# Substitutions in a minibinder against a Bacteroides amidase

The target was N-acetylmuramoyl-L-alanine amidase from an unclassified Bacteroides.

Target sequence: MLLERVVKYLVIHCSAAHYGDAATPVYHFYIARDGHVRQRLPLSVQGCHAKGFDRCSVGICYEGGADSDGNPSDTRTLYQRYALHDLVNSLLQVFPEAKVVGHNRLQSYDRINRCPCFDVNTLFQ

Starting binder sequence: GPVLTPGEQERAEPELREKARALFRVALKNDPALVVPALLLIGAIVRALQGDERIPREEYRRLKRRARAFLAEAERRRRARARQ

Folding the sequences together gives this model.
């Protein structure tokens, strides 16, 4: 057993969808626009990024998700696309029963309905 | 040849998957700073195994060298912490 909690989901976020949240989200991984991956929280510790799912998930956020007018948009740089692909597939090797979902799949309210602004299933094509 | 033979491929796949699991266990146990490097190396291993073609021989050697280097660095860090 790798962790004391069961990881059922890998939840993909964009940072722009959380603008205006009452509390700052806490993700396990954050991917800067240049593709650099930072770990913000140990995998053994639950995050604060998807109410009702924090204990059973890993939160992964890419910097972006809004165009220059502030509208929801897939702003992933090429570097972020590669980093997301590699990170998600490596985590699935470690947590093979986890499901990859966009934040909007788990929660559906105004600020979240477009998060992460791309179809996460394309990470496997 | 430029790629692994079918027999070599059959032996290499479980070997590389076991190395991937070992890299992750080591990172979790020893040093949080190693978790991202471990995951990126695991990702490279998964990419090598997902192709329809047998792994290029030089890529296989490179993945093994990277895994050995990672594990050696993790051990150096573990020993350094134990001396504190």

All structures and binding effects below were computed, not measured, and would need confirmation by experiment.

## Binder helix 2 and the target strands

The first mutant changed Val35 to Tyr in binder helix 2, where the valine rested against target Gln39. Predicted recognition of the target was poorer than for the starting design, which remained the current lead. The mutant could not be placed reliably on the target, so a poor fit of the bulky ring was only a possible explanation.

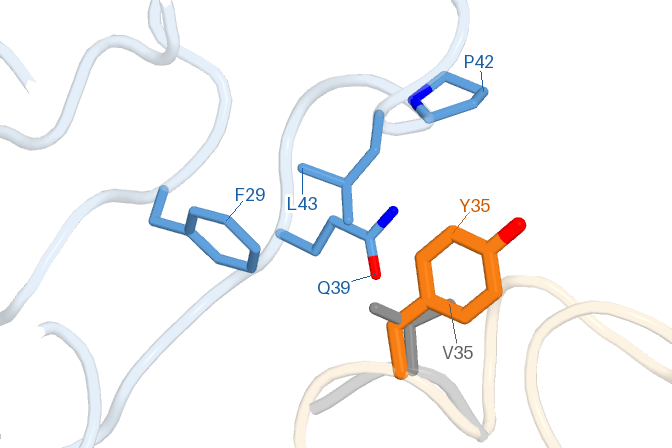
Val35 to Tyr, with the old side chain in gray, the new one in orange, and target Phe29, Gln39, Pro42 and Leu43 in blue. The close-ups each come from a single predicted structure, whose polar contacts are dashed; some don't hold up in repeat predictions, and the text doesn't count them.

The substitution Val36 to Leu altered the adjacent binder residue, which touched Phe29, Val37 and Gln39 in the target strands. This mutant was expected to surpass the starting design in binding by a wide margin, and it became the current lead. Leucine kept those partners and added target Arg38, suggesting that its longer nonpolar side chain covered the strand surface more fully. Elsewhere, binder Phe24 and Leu28 reached target Phe95 and Leu3, respectively, while binder Val35 parted from target Gln39.

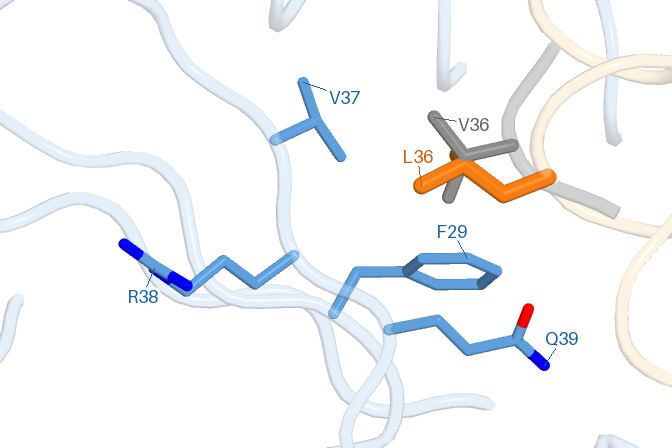
Val36 to Leu, with target Phe29, Val37, Arg38 and Gln39.

A double mutant in helix 2 combined Leu39 to Met with Arg47 to Lys. Binder Leu39 lay against target Phe29, Ser90 and Leu91 and made a backbone hydrogen bond to that serine, while binder Arg47 formed a salt bridge with target Asp86. The predicted outcome was a large loss of affinity, with no dependable bound structure. Methionine is more flexible than leucine, and lysine lacks arginine's broad hydrogen-bonding group, so either could have been responsible.

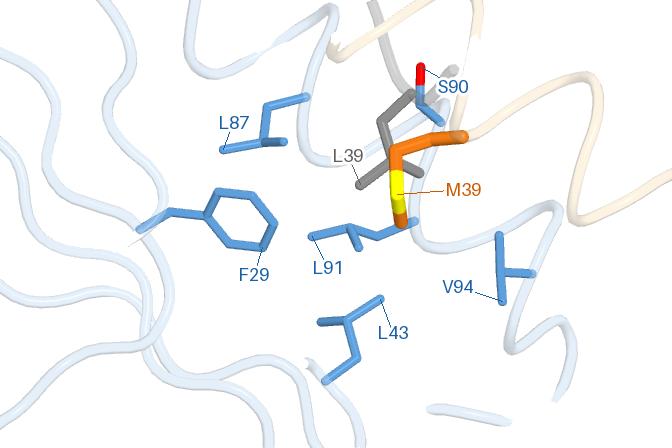
Leu39 to Met, with target Phe29, Leu87, Ser90 and Leu91 among the residues shown.

## Binder helix 1 and the adjoining loop

In helix 1, Phe24 to Ala removed a ring that contacted target Leu2, Leu43, Val94 and Phe95. The substitution left modelled binding about as it was and was not retained. Alanine sat against target Gln93 and Val94, binder Leu28 gained target Val94 and Phe95, and binder Asn30 hydrogen-bonded to the backbone of target Leu43. These gains may have offset the missing ring and the lost contacts of binder Arg25 with target Leu2 and binder Leu36 with target Arg38.

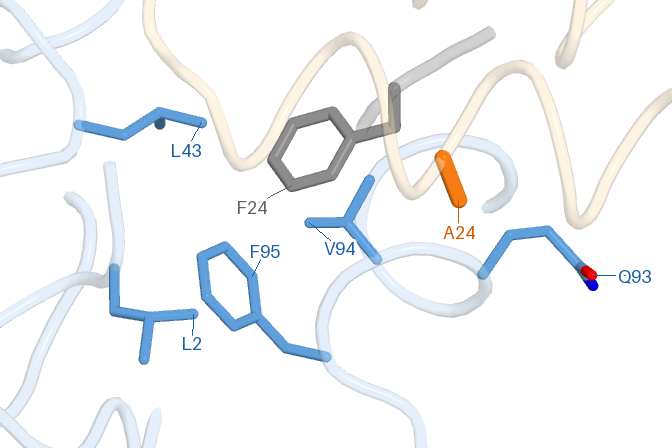
Phe24 to Ala, with target Leu2, Leu43, Gln93, Val94 and Phe95.

Lys29 to Glu reversed the charge of a helix 1 residue that had no persistent contact with the target. In this mutant, predicted recognition was essentially unchanged, and the current lead was kept. Glutamate also stayed clear of the target, which probably explained the tolerance, although binder Phe24 lost touch with target Phe95.

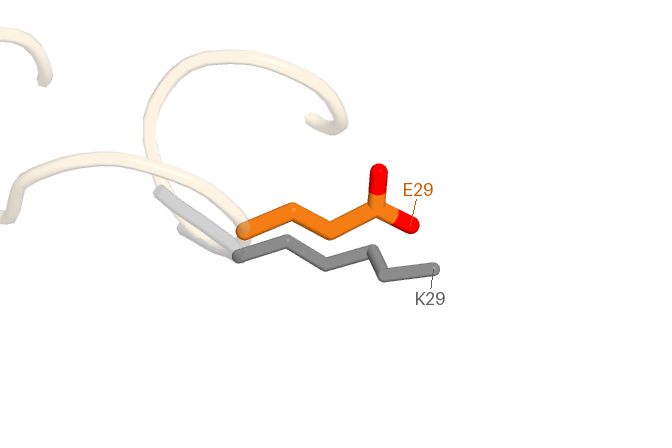
Lys29 to Glu, with no target residue near enough to be shown.

Asn30 to Gln lengthened a binder loop residue that likewise had no stable partner on the target. The mutant was expected to fall short of the current lead in binding and was set aside. Glutamine made no lasting contact either, so the contacts did not explain the decline.

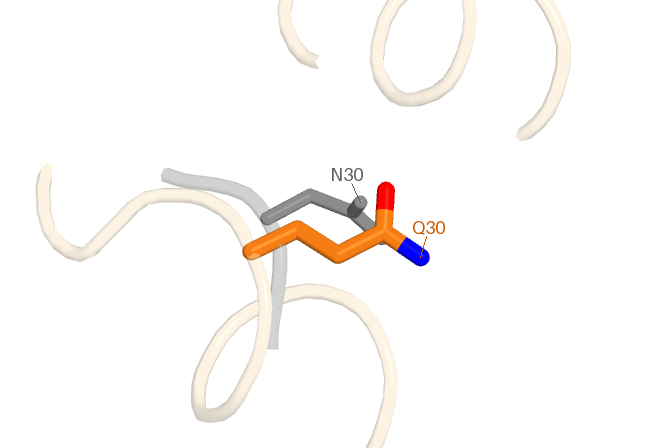
Asn30 to Gln, with no target residue within drawing distance.

## Binder helix 2 and the helical face of the target

Val46 to Leu enlarged a helix 2 residue that leaned on target Gln93. The substitution strengthened predicted binding, and the mutant, carrying Leu36 and Leu46, became the current lead. Leucine spanned target Asn89 and Gln93, one helical turn apart, and its extra reach plausibly let it cover the carbon portions of both polar side chains. Binder Leu40 also met target Val37, whereas binder Phe24, Arg25 and Leu28 lost target Phe95, Leu2 and Leu3, respectively.

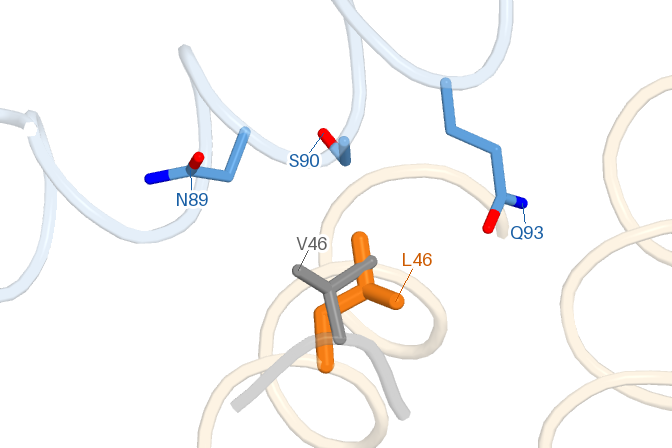
Val46 to Leu, with target Asn89, Ser90 and Gln93.

Leu40 to Val was paired with Gly43 to Tyr. Binder Leu40 contacted target Val37, and binder Gly43 only grazed target Asp86 and Ser90. Computed recognition was far poorer, and neither substitution was kept. No trustworthy complex emerged. Tyrosine may have been too large for the space between the glycine and the target helix, but its effect could not be separated from the shortening at position 40.

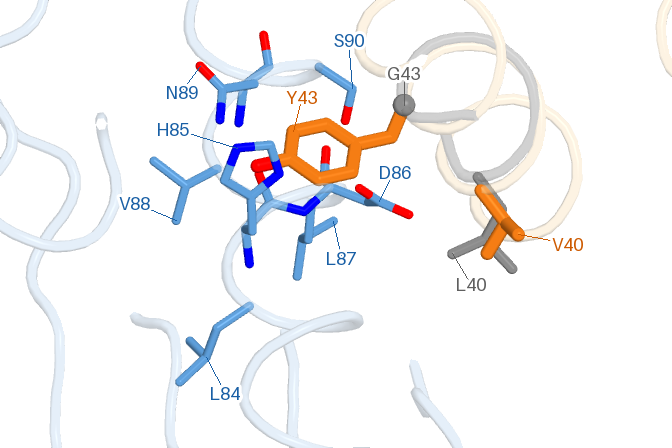
Gly43 to Tyr and Leu40 to Val, superposed on the earlier design's pose, with target residues Leu84 through Ser90.

Another mutant combined Arg47 to Tyr with Gln50 to Tyr. Binder Arg47 lay against target Asp86 in a salt bridge, and binder Gln50 hydrogen-bonded to target His85. Given these substitutions, binding was expected to fall far short of the current lead, which was retained. The bound arrangement was uncertain. Tyrosine cannot supply a positive charge to the aspartate, and the two rings may also have crowded this polar patch.

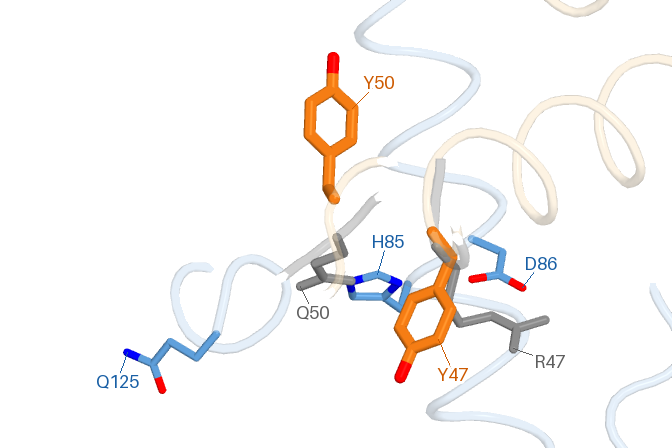
Gln50 to Tyr and Arg47 to Tyr, overlaid on the earlier design's pose, with target His85, Asp86 and Gln125.

## Binder helix 1 near target Gln93 and Val94

Phe24 to Lys placed a charge where the binder's ring touched target Leu2, Leu43 and Val94. The predicted outcome was a loss of affinity, and the mutant was dropped. Lysine gave up those nonpolar partners to lie along target Gln93 and hydrogen-bond to its backbone. Binder Asn30 gained a hydrogen bond to target Ser44, and binder Arg47 touched target His85. Because alanine had been tolerated, a charge beside a hydrophobic patch seemed a likelier cause than removal of the ring.

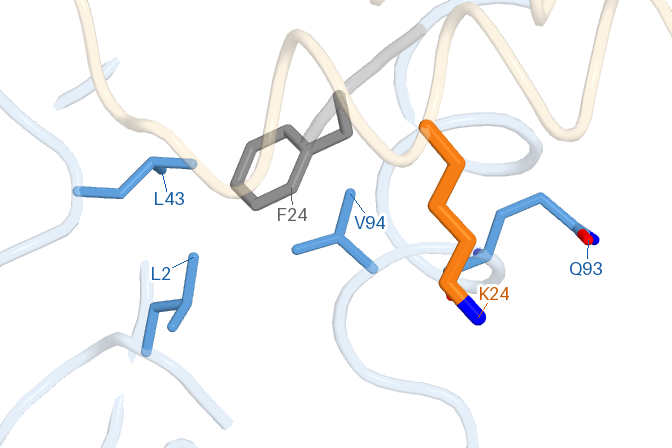
Phe24 to Lys, with target Leu2, Leu43, Gln93 and Val94.

Phe24 to Ala and Lys29 to Glu were then applied together. In the current lead, Phe24 touched target Leu2, Leu43 and Val94, and Lys29 had no regular partner. The pair strengthened modelled binding, and this mutant became the current lead. Binder Ala24 met target Gln93 and Val94, while binder Glu29 remained out of contact. Binder Leu28 moved from target Leu2 to Val94 and Phe95, and binder Asn30 hydrogen-bonded to target Ser44, suggesting that helix 1 had settled more favorably. Each substitution had been neutral alone, before Leu46 was present, so neither could be credited individually.

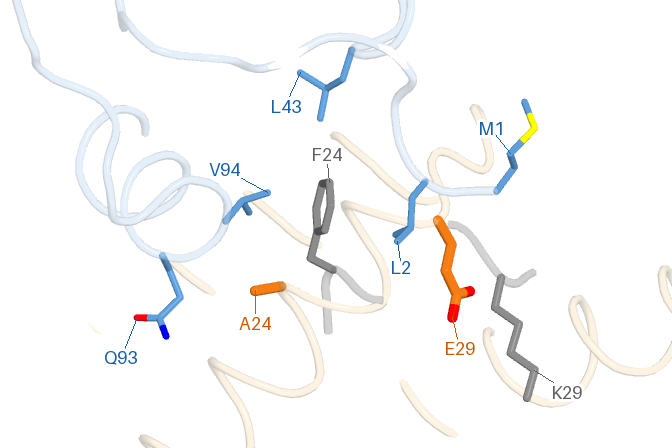
Phe24 to Ala and Lys29 to Glu, with target Met1, Leu2, Leu43, Gln93 and Val94.

## The contact face of binder helix 2

Leu36 to Val shortened the binder side chain that lay across target Phe29, Val37, Arg38 and Gln39. Predicted recognition was much poorer, and leucine was kept. Valine no longer reached target Arg38, again pointing to the value of length here. Binder Val35 also lost target Leu43, and binder Arg47 lost its packing against target Tyr82 and Asp86. A new backbone hydrogen bond between binder Gly43 and target Ser90 apparently did not compensate.

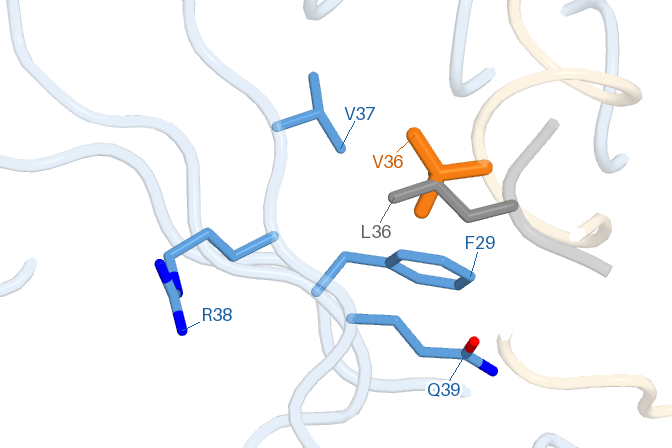
Leu36 to Val, with target Phe29, Val37, Arg38 and Gln39.

Leu36 to Ser introduced a small polar group where the leucine covered those same strand residues. The mutant was expected to bind far less well than the current lead and was not carried forward. Serine made only a hydrogen bond to target Gln39. Binder Gly43 again bonded to target Ser90, and binder Arg47 lost its packing on target Asp86. Polar bonding seemed a poor replacement for buried nonpolar surface.

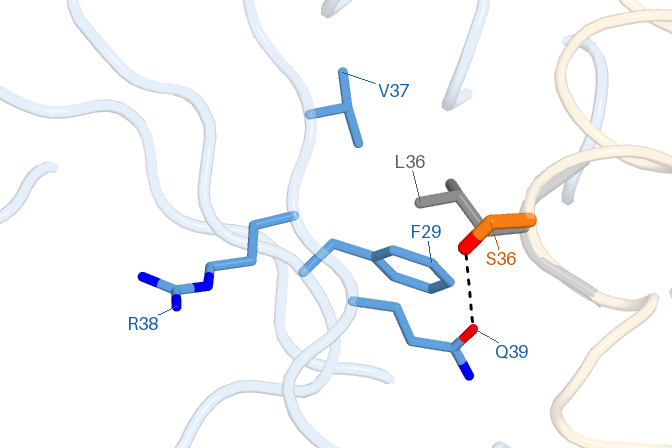
Leu36 to Ser, with target Phe29, Val37, Arg38 and Gln39.

Ile42 to Val was combined with Arg47 to Asn. Binder Ile42 touched target Ser90 and Gln93, while binder Arg47 rested on target Tyr82 and Asp86, forming a salt bridge with the latter. The predicted outcome was a large drop in affinity, leaving the current lead in place. Valine preserved the isoleucine's partners, but asparagine scarcely reached target Asp86. Loss of the arginine's interactions was thus the likelier cause, although no mutant isolated it.

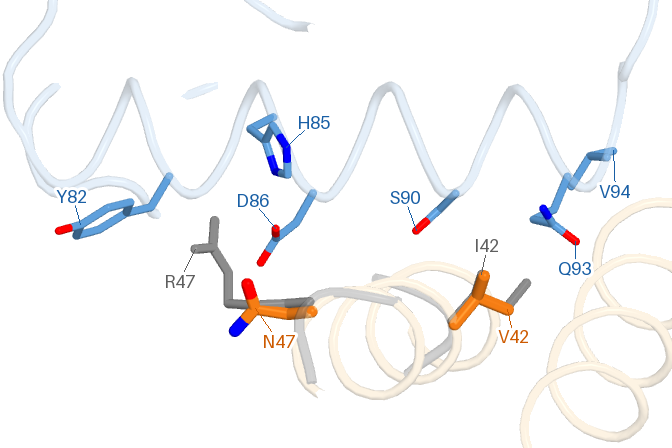
Ile42 to Val and Arg47 to Asn, with target residues including Tyr82, Asp86, Ser90 and Gln93.

## The polar rim of the interface

Arg21 to Asn changed a helix 1 residue that only brushed target Gln93. The substitution left computed binding about the same and was not adopted. Asparagine hydrogen-bonded to that glutamine, but such a bond may bring little net benefit when it replaces bonds to water.

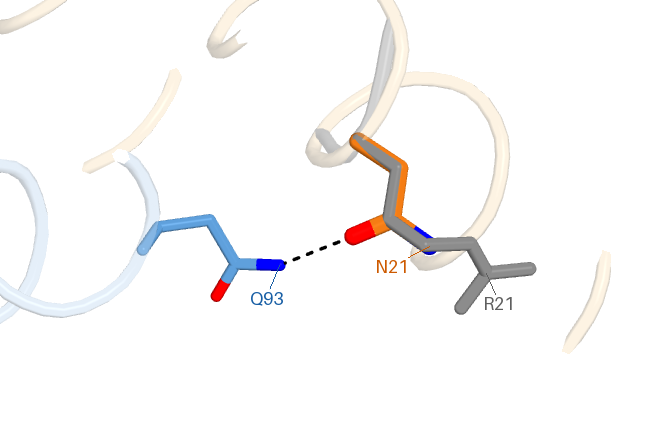
Arg21 to Asn, with target Gln93.

Asn30 to His was tested with Gly43 to Asn. Binder Asn30 hydrogen-bonded to target Ser44 and the backbone of target Leu43, and binder Gly43 lightly touched target Asp86 and Ser90. Predicted recognition was far poorer, and the pair was discarded. Histidine lay against target Leu2, Leu3 and Ser44, and the new asparagine packed against and hydrogen-bonded to target Asp86. However, binder Leu36 lost target Arg38, and binder Leu39 lost both target Leu87 and its backbone hydrogen bond to target Ser90. A side chain at position 43 may have pushed helix 2 outward, although the histidine could also have contributed.

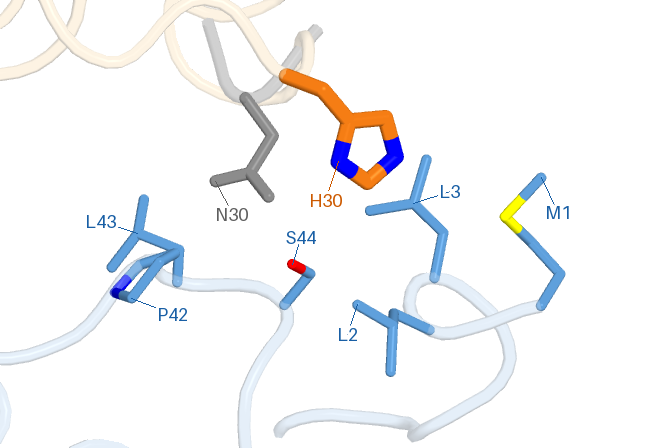
Asn30 to His, with target residues including Leu2, Leu3, Leu43 and Ser44.

Asn30 to Gly removed the side chain of the binder residue that bonded to target Leu43 and Ser44. This mutant was expected to roughly equal the current lead in binding and did not replace it. Glycine held no lasting contact, which implied that the loop's hydrogen bonds contributed little overall.

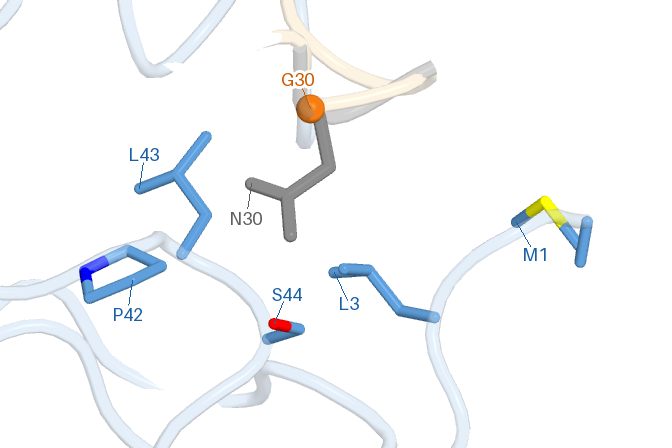
Asn30 to Gly, with target Met1, Leu3, Pro42, Leu43 and Ser44.

Ala20 to Ser added a hydroxyl to a helix 1 residue in marginal contact with target Gln93. The substitution left predicted binding much as it was, and the current lead stood. Serine hydrogen-bonded to target Gln93, and binder Leu46 regained a contact with that residue that had lapsed in the lead. As at position 21, competition from water may have cancelled the benefit.

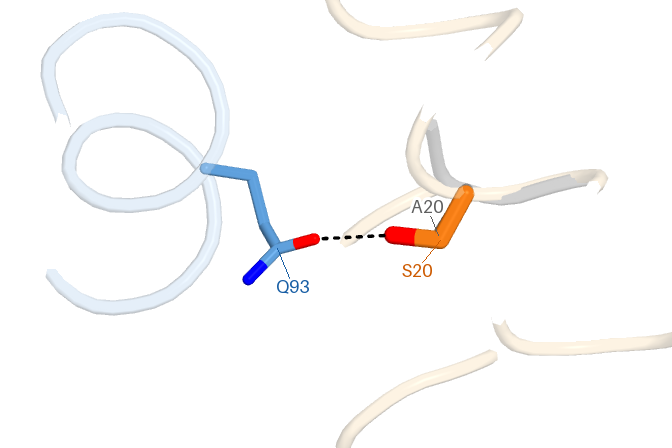
Ala20 to Ser, with target Gln93.

## The interface as a whole

The best design carried Phe24 to Ala, Lys29 to Glu, Val36 to Leu and Val46 to Leu. It was predicted to bind far better than the starting design, and its interface was modelled with confidence.

Final binder sequence: GPVLTPGEQERAEPELREKARALARVALENDPALVLPALLLIGAILRALQGDERIPREEYRRLKRRARAFLAEAERRRRARARQ

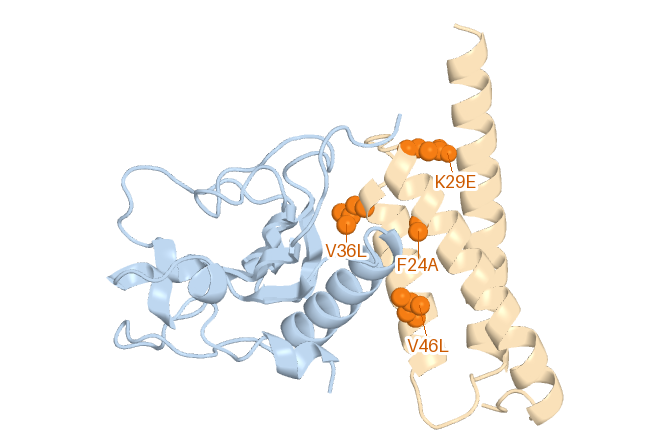
The whole final complex, with the target in pale blue, the binder in pale orange, and side chains that differ from the start as orange spheres.

The predictions favored an interface carried mainly by binder helix 2. The clearest preference was for leucine at position 36, spanning target Phe29 and Val37 through Gln39, where valine and serine fared far worse. Leucine also outperformed valine at binder position 46, beside target Asn89, while valine was preferred to tyrosine at position 35.

Evidence for the rest of helix 2 came from double mutants and was less specific. It favored keeping the binder's nonpolar Leu39, Leu40 and Ile42, a glycine at position 43 facing the target helix, Arg47 paired with target Asp86, and Gln50 bonded to target His85. Every mutant that altered binder Gly43 or Arg47 was predicted to bind far worse.

On binder helix 1, the predictions favored Ala24 in combination with Glu29, with Leu28 resting against target Val94 and Phe95. Binder position 30 tolerated glycine in place of asparagine, although glutamine fared worse, and extra hydrogen bonds to target Gln93 brought no evident gain. The changes to avoid, on these predictions, were lysine at position 24, a short or polar residue at 36, added bulk at 35 or 43, and replacement of the arginine at 47.